User: The target is a probable chorismate pyruvate-lyase from bacteria, and the binder is a 90-residue minibinder.

Target sequence: MIRLPIKSLLLTQEPNWIVSRPGEHHTIPRSAQSWIYEPGSITQRLRSYYGDAVKVKILLNCRRLPFLSERERLKLNPGRYTLTREVLLHADGKPLVLARTLIPEKTIKAARRNLAHLGTKPLGEVIFSYPKLARLEMDFALIAPPLWTPFAVNEACIEQPLWARRTVYAIRQKPLLVNEFFLPEVLNLL

Starting binder: NKLGNLSISEKLAIFMAILKAISEKVQQNDDTDEVADELFNGFSDMEMDVFMEQTKPEGAENMTKEERKEYFKEFVKRMKEFEKRRKARQ

In silico complex, binder last:
């Protein structure tokens, strides 16, 4: 019997990602639309509200197999282990954003920085510092509470459906994938 | 073919309505098996197809109606647990 490693500490299964297209967001609440369609860094936006109180708690930072659609978005062969980073962004005792990032080995090599060992540096600050950062694709989803692991529920006090975005970025022409799950506190910030 | 006639916005609206219905019923009734039976029997096949597409249980396309019902029951139980946590916080 062979046990496969878990793909995520946060999610029991992947969400139903919906490709973002013009005119397909009218059912999304305005506050969630604001975060899903944020053109800049989510971390920088959080800092505009909380300043230096924004902190990163590392939940997972190791190589794991991606979910199927993550592998497809990153154009990875099946079975390719990929650096998986899951964090909680929080401030003043309040959970704000859960993030799940996948960084292929080819992207780690191209980055010329040690993306595998960022510590508590927010990934968004690091990738948005690249001069030719490209945003290639964006998806969104509504994550029903039962899709979360008990660990995620406890870490982020998840008690309701959460809106999420998933973005494919390219740094130095190599892809990475960032999922951001917006907790209720940020939807009140507008 | 049924889902092919629905826009993404319509599917999402149906899913949000299903989640709201579950949330409202579990607030009113602690017997989650009863809630799940009532809602499962009350939703149309199209609504259940949308729910399964949105929650994506592994192997959903191969599930029998009985397997779908059992999945839905577990989903309702977990929704009740989240509702209890929300109430405790108020």
């Amino acid at each position: 019997m062979i046990r496969l490693p878990i793909k995520s500490l946060l999610l029991t299964q992947e969400p139903n990602w919906i490709v973002s297209r013009p005119g397909e967001h009218h059912t999304i609440p305005r506050s969630a639309q604001s975060w899903i369609y944020e053109p800049g860094s989510i971390t920088q936006r959080l800092r505009s509200y909380y300043g230096d109180a924004v902190k990163v708690k590392i939940l997972l930072n190791c190589r794991r197999l991606p979910f199927l659609s993550e592998r497809e978005r990153l154009k990875l062969n099946p079975g390719r282990y990929t650096l998986t980073r899951e964090v909680l962004l929080h401030a003043d005792g309040k959970p704000l954003v859960l993030a799940r990032t996948l960084i292929p080995e080819k992207t780690i090599k191209a980055a010329r920085r040690n993306l595998a060992h960022l510590g508590t540096k927010p990934l968004g600050e690091v990738i948005f510092s690249y001069p030719k950062l490209a945003r290639l694709e964006m998806d969104f989803a509504l994550i029903a509470p039962p899709l979360w692991t008990p660990f995620a529920v406890n870490e982020a006090c998840i008690e309701q459906p959460l809106w999420a975005r998933r973005t494919v970025y390219a740094i130095r022409q190599k892809p990475l994938l960032v999922n951001e799950f917006f907790l209720p506190e940020v939807l009140n910030l507008l | 073919n049924k889902l092919g006639n629905l826009s993404i916005s319509e599917k999402l609206a149906i899913f949000m309505a299903i989640l709201k219905a579950i949330s409202e019923k579990v607030q009113q009734n602690d017997d989650t098996d009863e809630v799940a039976d009532e809602l499962f029997n009350g939703f149309s096949d199209m609504e259940m197809d949308v729910f399964m597409e949105q929650t994506k249980p592994e192997g959903a396309e191969n599930m029998t109606k009985e397997e779908r019902k059992e999945y839905f029951k577990e989903f309702v139980k977990r929704m009740k647990e989240f509702e209890k946590r929300r109430k405790a916080r108020q």

Where do they meet?

Advisor: The binder's first helix lies against target I18, H26, F140, L142 and W163. The end of its third helix meets target Q13 and N16, and its fourth runs across target P145, P146, V153 and E159. All structures and binding outcomes here are computed predictions, not measurements. Each mutant is built on and compared with the reference, the best design so far.

User: What does R86->E do in the binder's fourth helix?

Advisor: It is predicted to bind far more weakly. Both side chains lie against target E159, but glutamate puts negative charge beside negative charge, so repulsion is the likely cause.

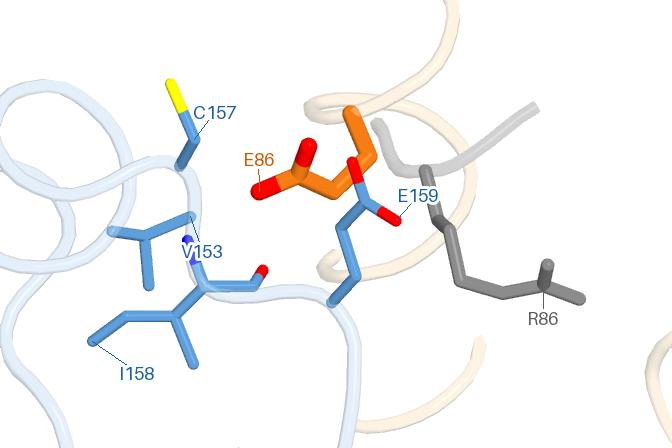
R86->E near target V153, C157, I158 and E159, with the old side chain overlaid in gray, the new one orange and target residues blue. Dashes in these pictures mark polar contacts in a single prediction; only those that persist from model to model count as bonds in the text.

User: And Q54->T, in the third helix?

Advisor: Much weaker binding is predicted. Glutamine hydrogen-bonds to target N16, which the shorter threonine may not reach, though the mutant's placement is too uncertain to tell.

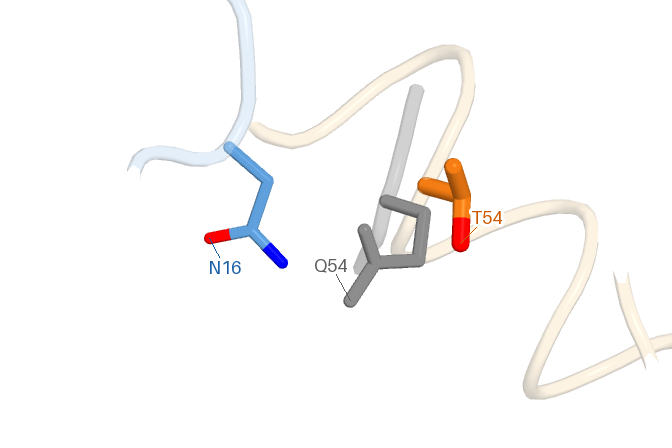
Q54->T beside target N16.

User: What about M79->L, in the fourth helix?

Advisor: This mutant is predicted to bind more weakly. Methionine covers target P145 and P146, whereas branched leucine meets only P145, suggesting a poorer fit. Binder K56 also loses its hydrogen bond to target N16.

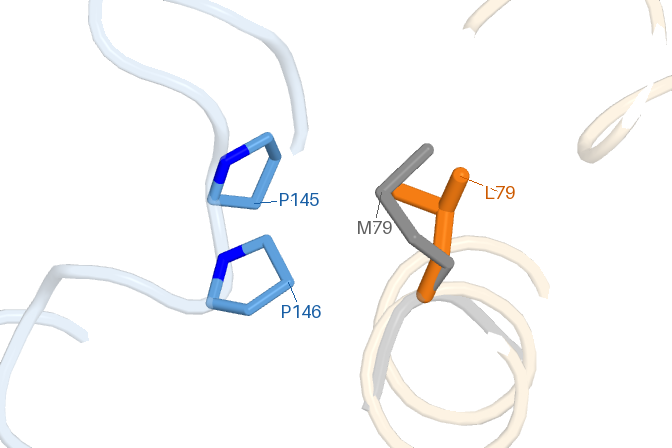
M79->L beside target P145 and P146.

User: Next door, how does R78->F fare?

Advisor: Predicted binding weakens. Arginine rests on target P146 and hydrogen-bonds to the W148 backbone; phenylalanine cannot make that bond and only grazes P146. Binder Q54 and T55 also lose their hydrogen bonds to the target.

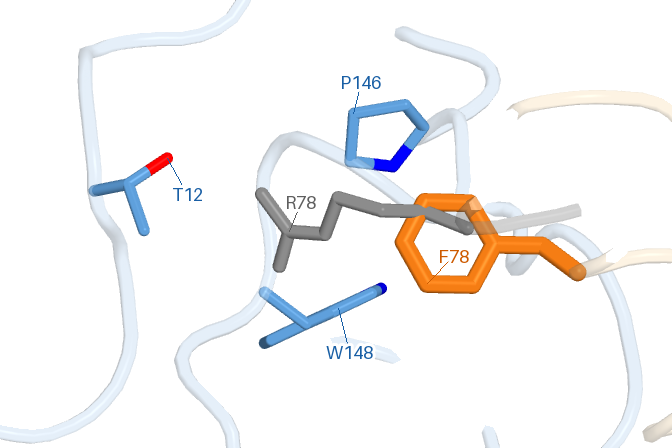
R78->F with target T12, P146 and W148.

User: What happens with F82->W, a turn further along?

Advisor: It is expected to bind more weakly. Phenylalanine sits against target P145, P146 and V153, while tryptophan keeps P145 but trades the others for E159 and Q160. The larger ring may not fit the nonpolar patch.

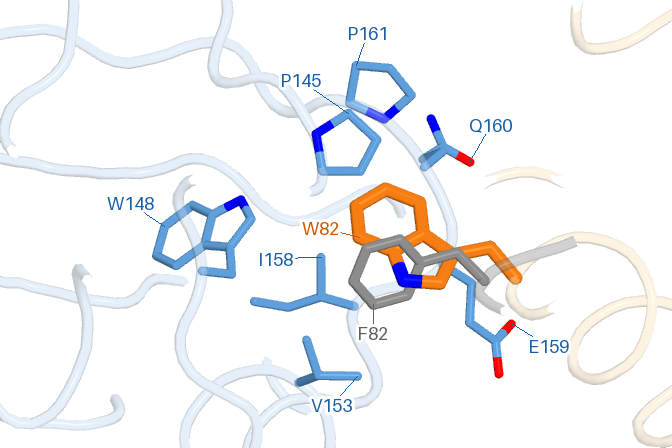
F82->W among target P145, V153, E159 and Q160.

User: And S9->D, in the first helix?

Advisor: This mutant is predicted to bind more tightly and becomes the reference. Serine contacts and hydrogen-bonds to target H26. Aspartate spreads along target H25, H26 and T27, bonding to the H26 and T27 backbone and the T27 side chain. Its carboxylate probably suits this loop's hydrogen-bond donors, outweighing the bonds that binder K56 loses.

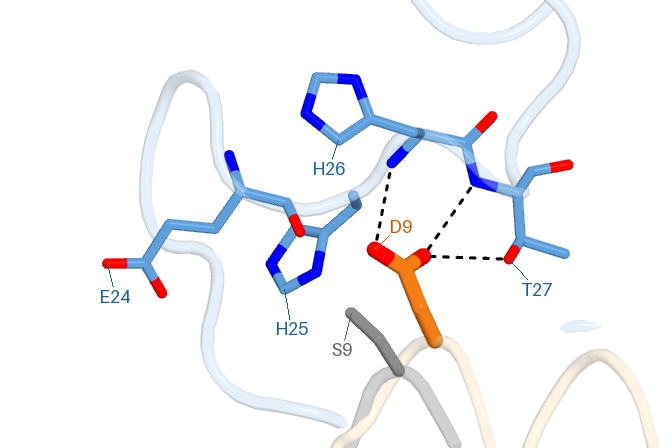
S9->D beside target E24, H25, H26 and T27.

User: What does R78->E do on that background?

Advisor: Predicted binding is about unchanged, so the reference keeps arginine. Here arginine touches target P146 and hydrogen-bonds to its backbone. Glutamate keeps the contact without the bond, suggesting that the bond is dispensable.

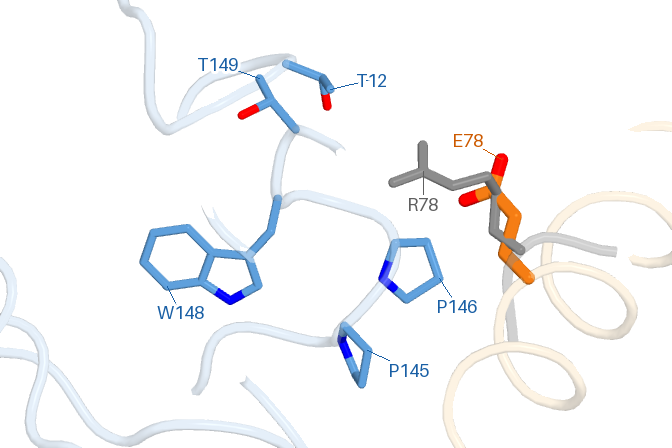
R78->E near target P145, P146 and W148.

User: How about R86->K?

Advisor: Tighter binding is predicted, and this replacement joins S9->D in the reference. Lysine, like arginine, puts a positive charge against target E159. The contacts do not explain its advantage.

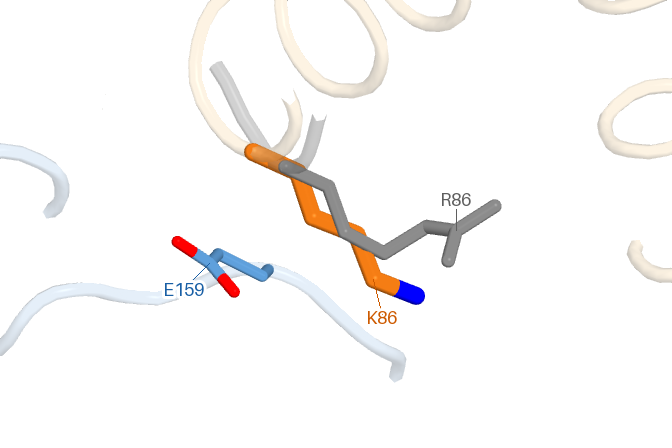
R86->K beside target E159.

User: And M79->Q?

Advisor: The mutant is predicted to bind far more weakly. Glutamine keeps target P146 but loses P145. Elsewhere, binder R89 loses its salt bridge to target E159, and binder L12 and Q54 part from target I18 and N16, so the disturbance appears to spread across the interface.

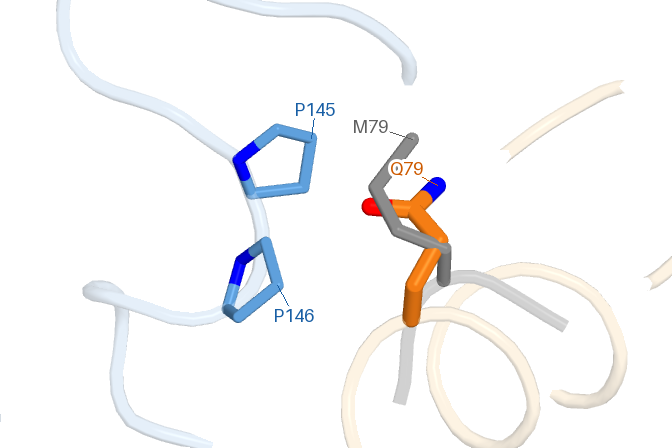
M79->Q with target P145 and P146.

User: What comes of R78->I?

Advisor: Binding is computed to be weaker. Isoleucine stays on target P146 without arginine's backbone hydrogen bond. Since glutamate does the same at no apparent cost, this position may simply prefer a charged, flexible side chain to a hydrophobic one.

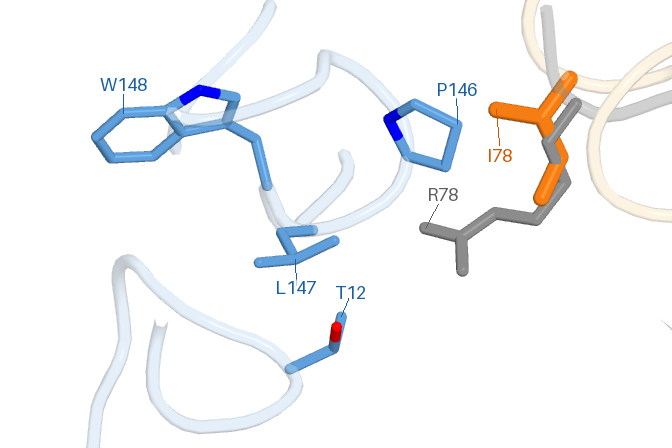
R78->I near target P146, L147 and W148.

User: Back in the first helix, what about D9->T?

Advisor: It is predicted to bind more weakly. Threonine touches target T27 but makes none of aspartate's hydrogen bonds to that loop. Binder I8, L12 and M16 lose some packing too.

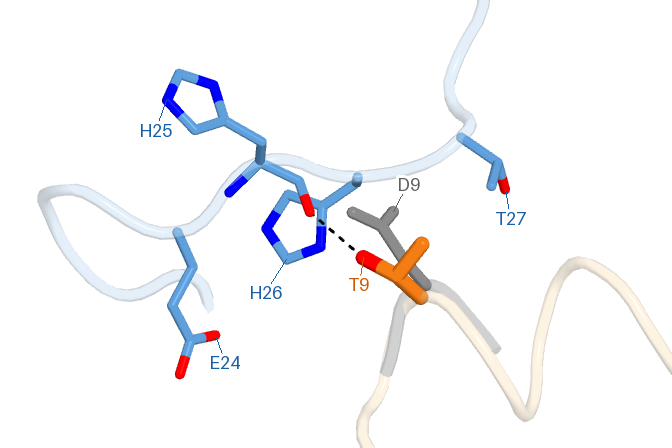
D9->T beside target E24, H25, H26 and T27.

User: And D9->Y?

Advisor: The prediction is weaker binding. Tyrosine reaches target H25 and F140 but gives up the loop hydrogen bonds. Binder L12 also loses target I18 and F140, perhaps because the ring crowds it out.

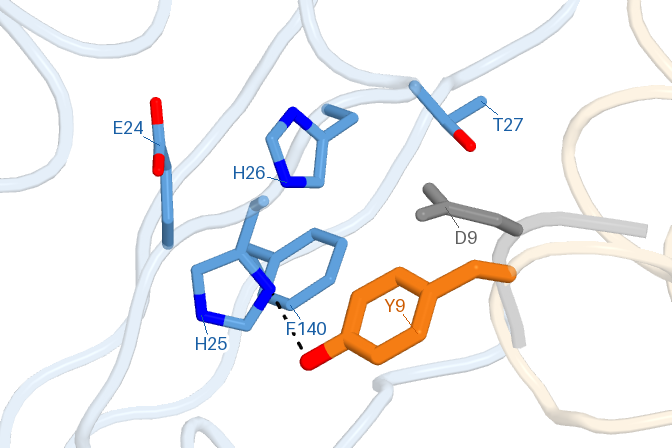
D9->Y with target H25, H26, T27 and F140.

User: What does Y71->H do in the fourth helix?

Advisor: This mutant is predicted to bind more tightly and becomes the reference. Neither side chain has a lasting contact with the target, so any effect is presumably indirect. Binder F15 gains target A144 while binder M16 loses target W163, an exchange that offers no clear explanation.

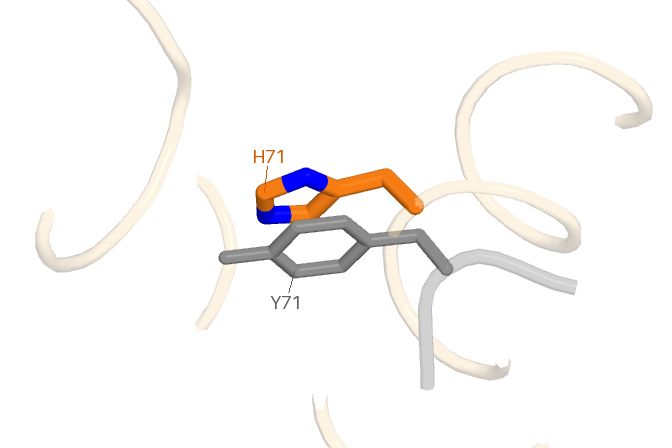
Y71->H, with no target residue near enough to draw.

User: How does M79->E compare?

Advisor: It is expected to bind about as tightly, and methionine stays. Glutamate only brushes target P145 and P146, where methionine packs against both. The contacts leave unexplained why glutamate is tolerated when glutamine is not, though the two are made on different references.

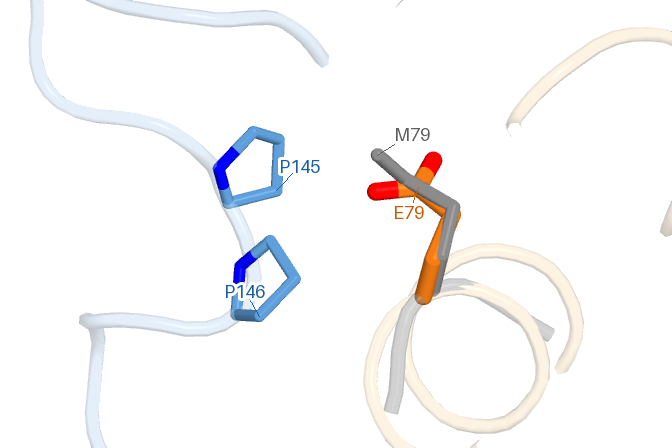
M79->E beside target P145 and P146.

User: And M79->G?

Advisor: Modelled binding is weaker. Without a side chain, the position loses target P145 and scarcely reaches P146. Glutamate also packs poorly yet is tolerated, so glycine's tendency to destabilize helices may contribute.

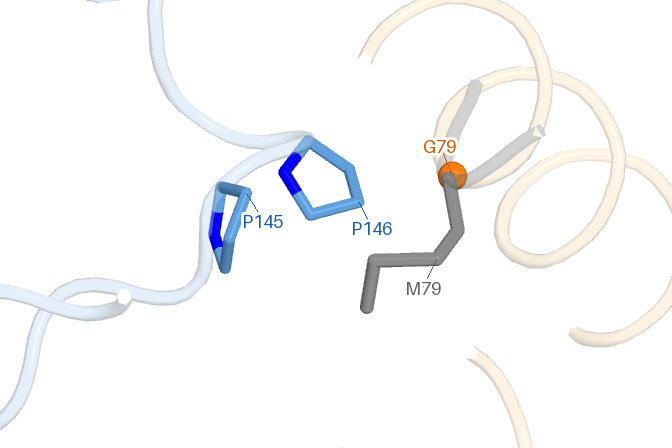
M79->G near target P145 and P146.

User: What about F82->D?

Advisor: That mutant is predicted to bind far more weakly. In this reference, phenylalanine spans target P145, V153, I158 and E159, while aspartate retains only P145. Lost hydrophobic packing, and possibly a negative charge near E159, would account for the drop.

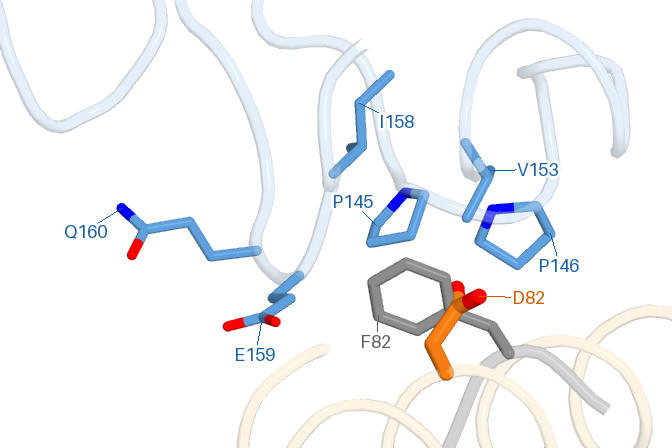
F82->D among target P145, V153, I158 and E159.

User: And F82->Y?

Advisor: Weaker binding is predicted. Tyrosine hydrogen-bonds to the backbone of target P145 and W148 and lies against P145, P146 and V153, but leaves I158 and E159. The new bonds may not repay the shifted packing and the cost of stripping water from the hydroxyl.

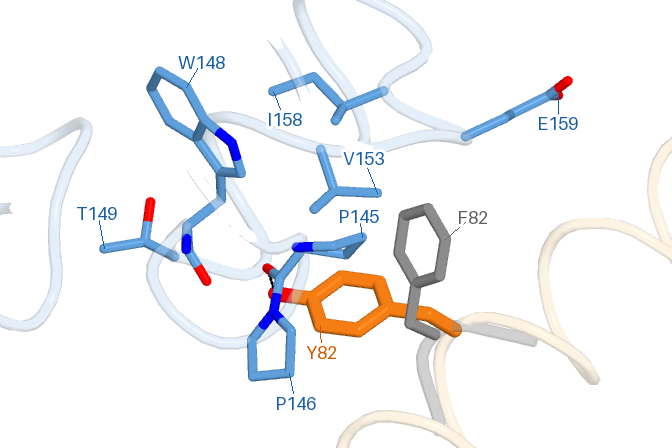
F82->Y among target P145, P146, W148 and V153.

User: Which design comes out best overall?

Advisor: The one carrying S9->D + Y71->H + R86->K. It is predicted to bind far more tightly than the starting binder, and its interface is modelled with confidence.

Final binder: NKLGNLSIDEKLAIFMAILKAISEKVQQNDDTDEVADELFNGFSDMEMDVFMEQTKPEGAENMTKEERKEHFKEFVKRMKEFEKRKKARQ

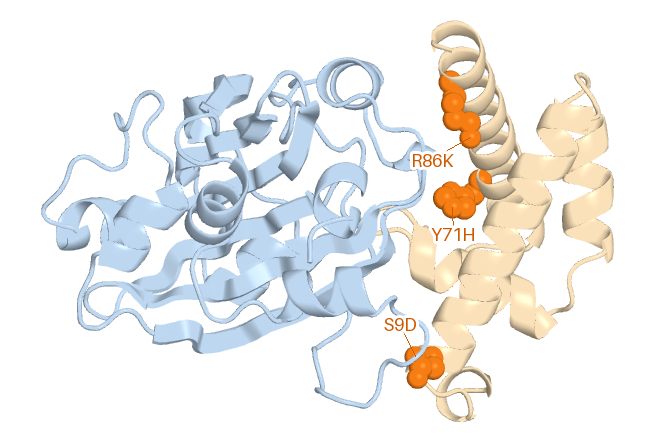
The whole final complex, with the target pale blue, the binder pale orange and the side chains that differ from the start as orange spheres.

User: What does this target want from a binder?

Advisor: In the binder's first helix, the predictions favor aspartate at position 9, hydrogen-bonded to target H26 and T27, over serine, threonine or tyrosine. Binder I8, L12, F15, M16 and L19 supply hydrophobic packing alongside, though no mutant probes them. Near target N16, binder position 54 does much better with glutamine than threonine.

In the fourth helix, they favor phenylalanine at 82 against target P145, V153 and I158, and a positive charge at 86, preferably lysine, facing target E159. Methionine at 79 suits the target's prolines and arginine serves at 78, although glutamate is tolerated at either. Histidine at 71 is favored without steady contact.

They argue against acidic residues at binder positions 82 and 86, larger aromatics at 82, hydrophobic replacements at 78, and leucine, glycine or especially glutamine at 79.